The binder covered a largely hydrophobic surface of helices and loops, edged with charged side chains, on the ArnR1-like winged helix-turn-helix domain-containing protein from Methanococcus voltae. All structures and binding changes described here came from computer prediction rather than laboratory measurement.

Target: MNKSKIYKMISKEDFELLEDYTIFYKLLDDISYYKLLNNMYELDDYLSNSEISRYVLNNRLKTDMINTLLTLELINYKTHNKSIFSNKTSYKLSDFGKMVFEEYKKDKGYR

Starting binder: MSREERIREASRNYIEAARILLKSGIISKEEYQEFLEELAEILSKKPEIKDPEKFVKEIEELLNQ

Structure prediction before any mutation:
Amino acid sequence: MNKSKIYKMISKEDFELLEDYTIFYKLLDDISYYKLLNNMYELDDYLSNSEISRYVLNNRLKTDMINTLLTLELINYKTHNKSIFSNKTSYKLSDFGKMVFEEYKKDKGYR
Amino acid sequence: MSREERIREASRNYIEAARILLKSGIISKEEYQEFLEELAEILSKKPEIKDPEKFVKEIEELLNQ
């Protein structure tokens, strides 16, 4: 059972052991990803799906960005019931995402 | 868990991240291969890994199926 679950969540320790974080920098070099993650970083709170729309041109790009960030485990989500008819999903920078963003800023000379 | 096993898990996660970036269109096929080569170079500096290129290829093959 434990061996069949060798695959683990992506973590800071993995990339510290390899001494290379640059694979995530390709994502952050994209201004749309950078602006979104920077806003999440400064707010340190959840952004609604509609608030994220302000950083992208259309819903297809938004969905692709959110799915990519979730799959890389750079963001977390939560779902909140607004009414018996609808749910709302919001997203926040994960602890791993914060670490990656901070390392990117240090390596690029940001504060 | 041994240091070699930790390096293997980290390498798998590195390759998985590269595959996600490739599928998302953030990097090209050429850039994906460059990341695999970079990983092999990183591993060449780890005494636990005897054949870095083979190590990377075996992980990639497992992830492919």

This 65-residue minibinder laid its first two helices across the target's Ile10, Leu18, Ile23 and Leu27. Each step modified the template, meaning the best design up to that point.

The first step, F35M in helix 2, was predicted to diminish binding. Phe35 had rested against the target's Ile23 and Lys26, and with methionine the binder could not be placed reliably. A flexible chain may have been a poor replacement for a flat ring.

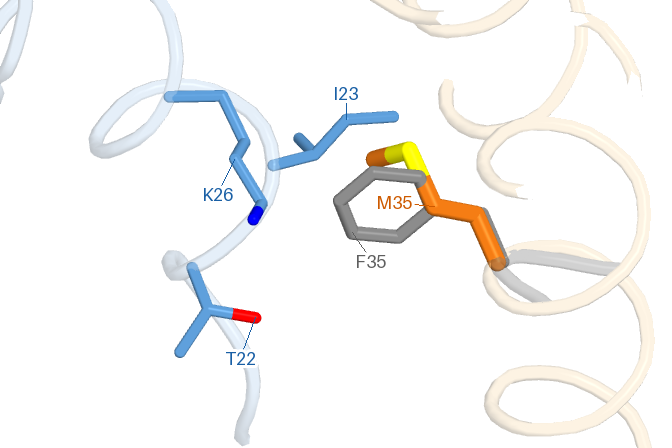
F35M overlaid on the earlier pose near target Ile23 and Lys26, with the old side chain gray, the new one orange and target residues blue. Each close-up shows one of several predicted models, with close polar atoms joined by dashes; the text counts only contacts that most of the models share.

With A10P in helix 1, predicted affinity decreased. Ala10 had sat against the target's Asp14 and Leu18, whereas the variant had no dependable pose. Proline lacks a backbone NH and probably disturbed the helix.

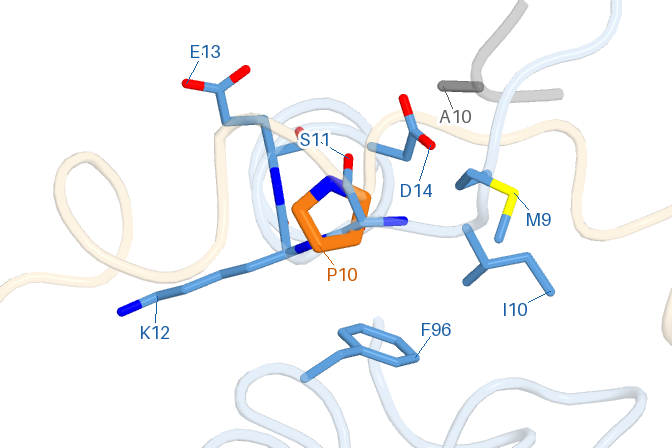
A10P overlaid on the earlier pose near target Ile10 and Asp14.

F35Y was predicted to boost binding greatly and became the template. Tyrosine kept the contact with target Ile23 and added a hydrogen bond to its backbone, suggesting that a ring with a hydroxyl suited this partly polar spot. Helix 1 also gained packing against the target's Met9 and Ile10.

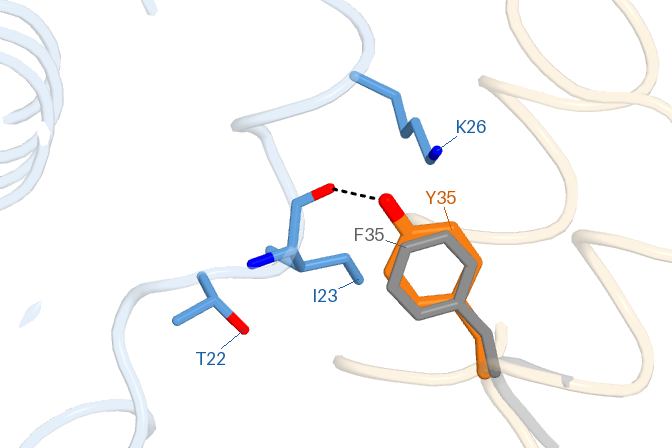
F35Y beside target Thr22, Ile23 and Lys26.

Next came Y14V and E16Q in helix 1 with I26S in the following loop, and predicted affinity decreased sharply. No trustworthy pose emerged. Binder Tyr14 had covered target Ile10, Leu18 and Ile23, binder Ile26 had covered target Lys26, Leu27 and Tyr33, and Glu16 had only grazed the surface. Lost hydrophobic bulk was a plausible cause, though no substitution was isolated.

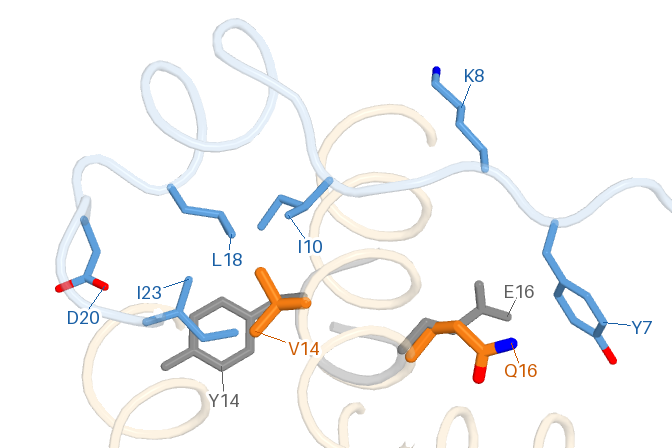
Y14V and E16Q overlaid on the earlier pose near target Lys8, Ile10, Leu18 and Ile23.

A17S, in helix 1, was predicted to diminish binding. Alanine had nestled against the target's Ile10 and Phe24, while serine touched Met9 instead. In this background, the hydroxyl apparently found no partner to offset the lost packing.

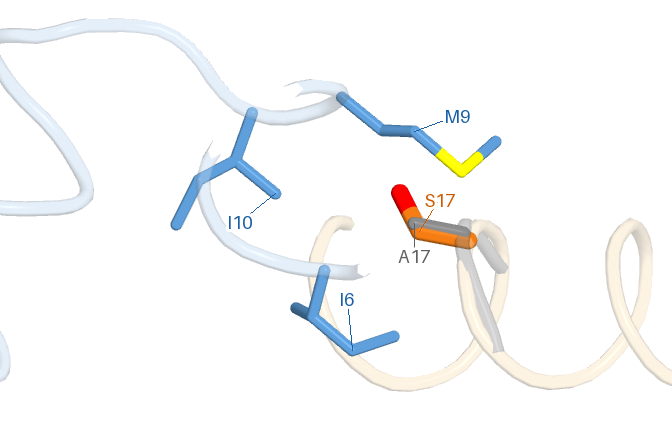
A17S near target Met9 and Ile10, with the old binder overlaid on the new pose.

Combining N13R in helix 1, I27V in the loop and L63G in helix 3 left predicted affinity essentially unchanged, so the template stayed. Arginine exchanged Asn13's hydrogen bond to target Asp14 for a salt bridge, still touching target Met9 and Ile10. Valine preserved the contact with target Lys26, and position 63 stayed off the interface.

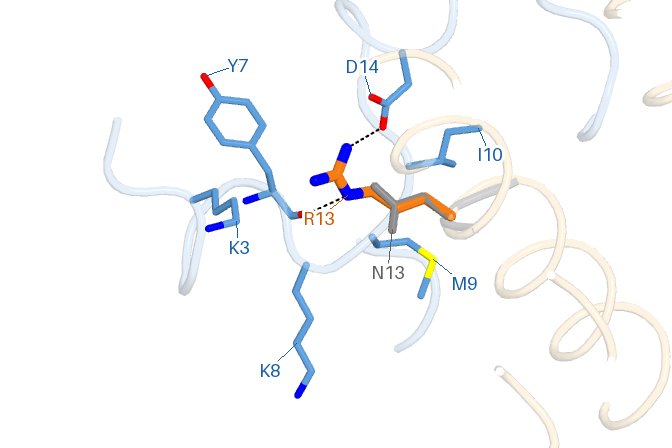
N13R beside target Met9, Ile10 and Asp14.

E16L was predicted to diminish binding severely. Glu16 had only brushed the target's Tyr7 and Lys8, leucine made no lasting contact, and the binder adopted a different pose. So small a contact did not explain so large an effect.

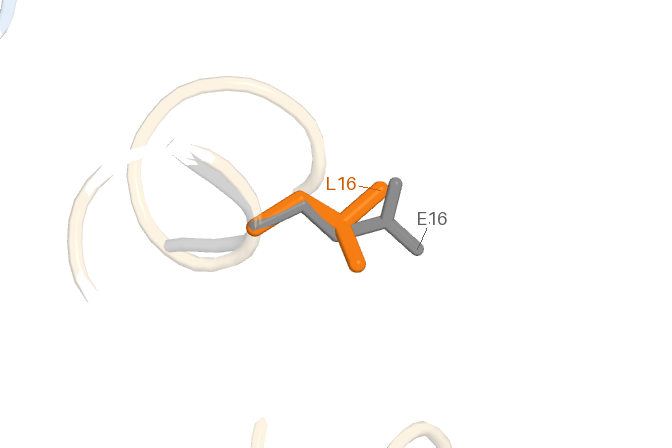
E16L with the old binder overlaid on the new pose and no target residue near enough to draw.

Predicted affinity decreased steeply with A10N. Asparagine still met the target's Asp14 and Leu18, and binder Arg3 reached target Leu17, but helix 1 lost packing on target Met9 and Ile10. The larger side chain may have nudged the helix out of its seat.

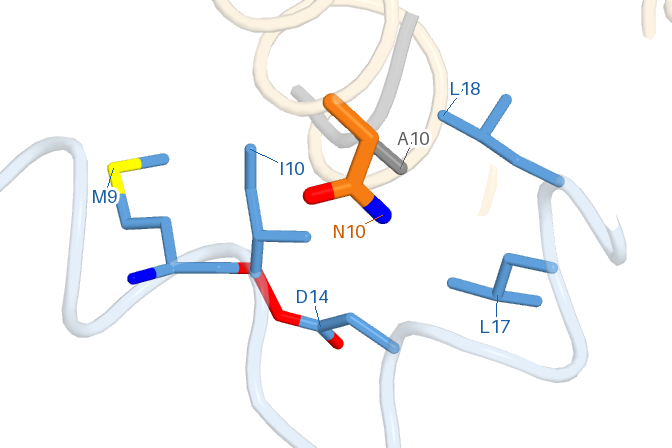
A10N among target Ile10, Asp14 and Leu18.

K46Y, in the loop after helix 2, was predicted to diminish binding substantially. Lys46 had hydrogen-bonded to the backbone of target Leu17, leaned on Leu18 and formed a salt bridge with Glu19. Tyrosine kept only the hydrogen bond, and helix 1 lost some packing too. This acidic edge seemed to suit lysine's slender chain and charged tip.

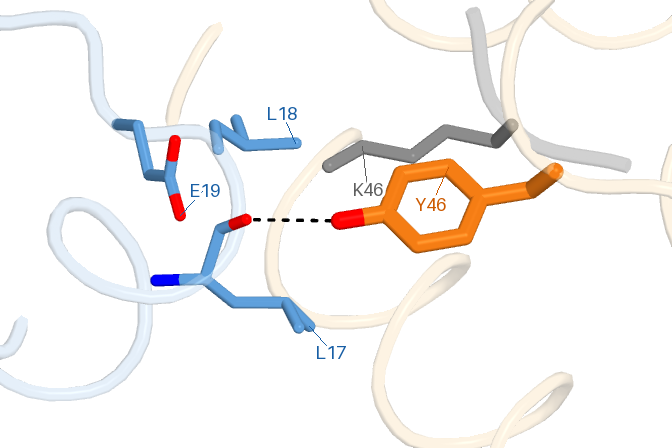
K46Y beside target Leu17, Leu18 and Glu19.

When R12Y in helix 1 was joined by L39R in helix 2 and K46R, predicted affinity decreased heavily. Position 12 made no stable contact either way. Arg39 traded leucine's packing on target Leu18 for a hydrogen bond to its backbone and a salt bridge with target Asp20. Arg46 merely touched target Leu17, losing the bridge to Glu19. The pose shifted and binder Ala10 lost its contacts, which new salt bridges from binder Arg3 and Arg6 to target Asp14 apparently could not offset.

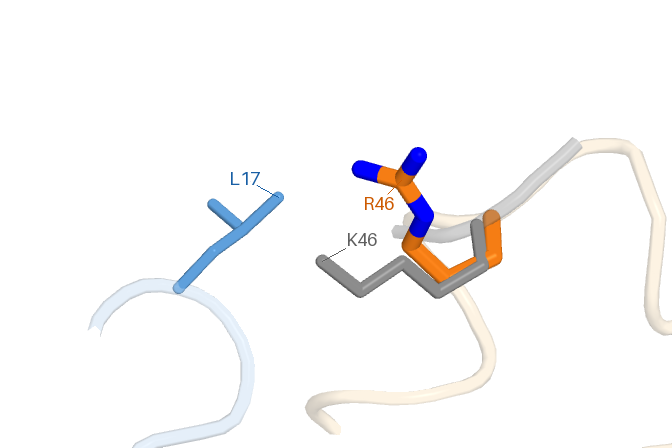
K46R near target Leu17, with the old binder overlaid on the new pose.

R6Y, early in helix 1, was predicted to diminish binding. Both side chains only skimmed target Leu17, so the local contacts offered little explanation. Further along, the helix gained a contact with target Phe15 but lost packing on Met9 and Ile10.

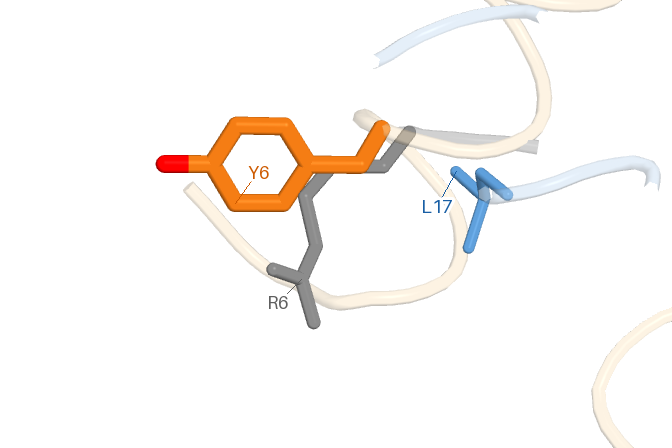
R6Y beside target Leu17.

For A10L, predicted affinity decreased drastically, and the complex could not be modelled with confidence. Leucine was probably too bulky for the space alanine had occupied against target Asp14 and Leu18.

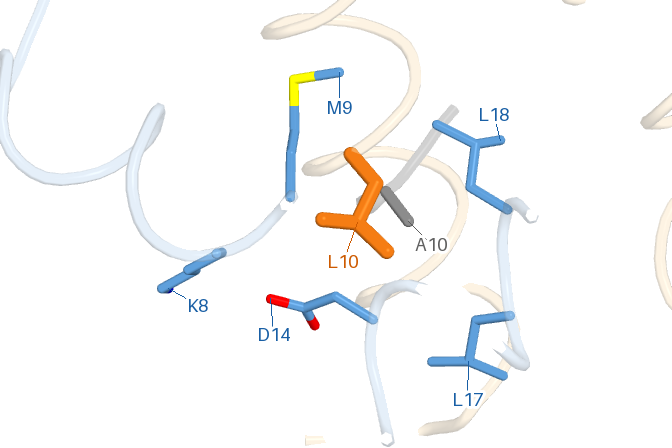
A10L near target Asp14, Leu17 and Leu18.

Together, E16K, A17S and K29E were predicted to boost binding, and all were carried into the new template. Lys16 lay against target Met9, where glutamate had only brushed Tyr7 and Lys8. Ser17 kept alanine's packing on target Ile10 and Phe24 and hydrogen-bonded to the Ile10 backbone. Position 29, in helix 2, stayed clear of the target. Since A17S alone had fared worse, the serine's value seemed to depend on its accompanying substitutions.

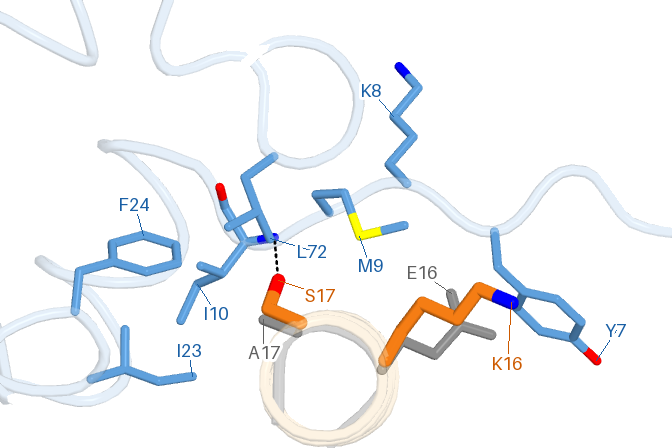
A17S and E16K beside target Met9, Ile10 and Phe24.

A step combining K16D, S17Y and, in helix 2, I42V was predicted to diminish binding greatly, and the pose changed. Asp16 lost the contact with target Met9. Tyr17 lay against target Ile6, Met9 and Ile10 without the backbone hydrogen bond, and Val42 kept target Leu18 but lost Asp20. A ring may have overfilled position 17, though the effects could not be separated.

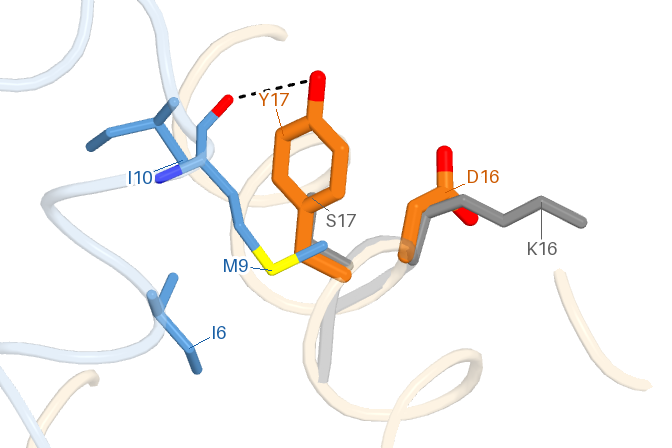
S17Y and K16D near target Ile6, Met9 and Ile10, with the old binder overlaid on the new pose.

Predicted affinity decreased with A10V, N13W and I42H. Val10 added target Ile10 to alanine's contacts. Trp13 reached target Phe15, Phe24 and Phe96 but gave up Lys8, Met9 and the hydrogen bond to Asp14. His42 hydrogen-bonded to target Asp20 while leaving Leu18. Binder Lys16 also lost target Met9, so the added bulk seemed to cost more than it gained.

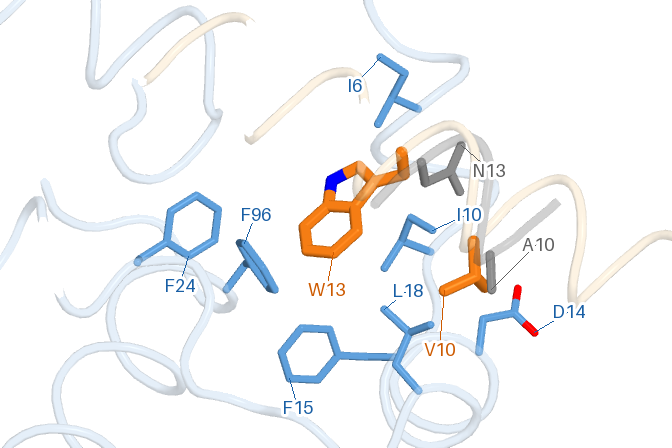
N13W and A10V among target Ile10, Asp14, Phe15, Phe24 and Phe96.

A18F in helix 1, made with K46L and L63V, was predicted to diminish binding markedly and left no reliable pose. Ala18 had just reached target Ile23, and Leu63 had been off the interface. Leucine at 46 could not pair with target Glu19 as lysine had, but crowding by Phe18 was also possible.

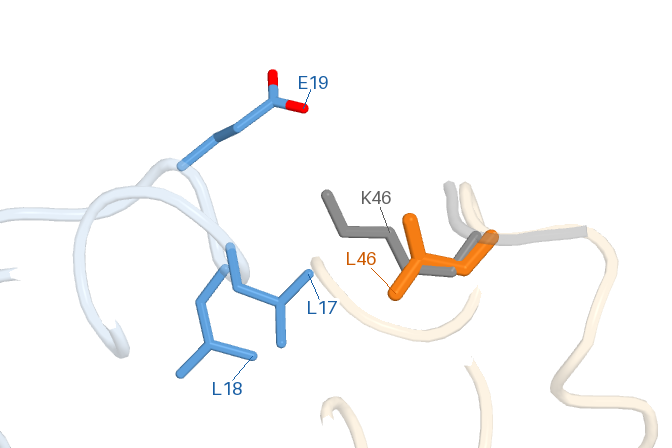
K46L overlaid on the earlier pose near target Leu17, Leu18 and Glu19.

A10L was tried again on the newer template, and predicted affinity decreased sharply. Leucine touched target Ile10 and Leu17 as well as Asp14 and Leu18, but binder Asn13 lost its contacts with target Lys8 and Met9 and its hydrogen bond to Asp14. The extra bulk probably wedged the helix away.

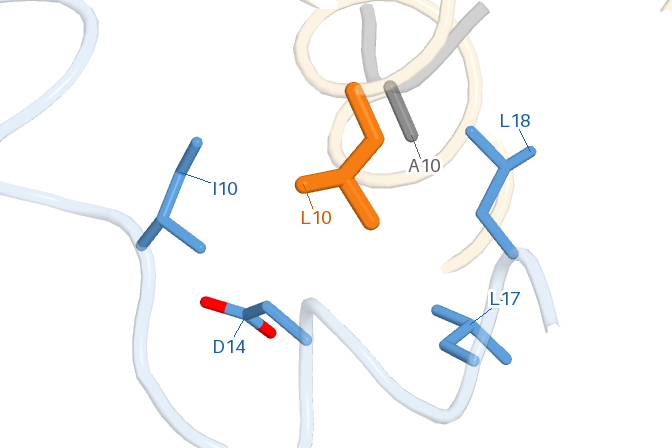
A10L among target Ile10, Asp14, Leu17 and Leu18.

The best design overall carried E16K, A17S, K29E and F35Y. Its interface was confidently modelled, and its predicted affinity was far above that of the starting binder.

Final binder: MSREERIREASRNYIKSARILLKSGIISEEEYQEYLEELAEILSKKPEIKDPEKFVKEIEELLNQ

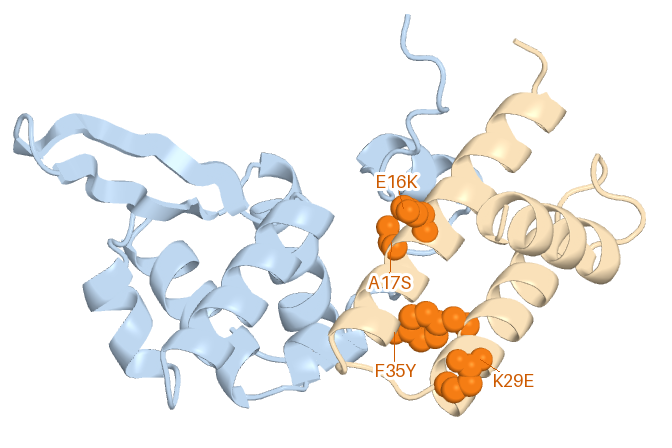
The final complex, with the target pale blue, the binder pale orange and the side chains that differ from the start shown as orange spheres.

Against this target, the predictions favored a closely seated first helix. That meant alanine at binder position 10, over target Asp14 and Leu18, and a hydrogen bond donor at 13 facing Asp14. It also meant a small residue at 17, where serine helped only as part of a set with Lys16 and Glu29. Binder Tyr14, Ile20, Leu21, Ile26, Leu39 and Ile42 supplied the hydrophobic cover, although none was tested alone. The clearest gain came from tyrosine at 35, bonding to the backbone of target Ile23, and lysine was preferred at 46, beside target Glu19. The predictions disfavored proline or larger residues at 10, leucine at 16, methionine at 35, tyrosine at 6 or 46, and new contacts made at the expense of the packing along the target's Met9 and Ile10.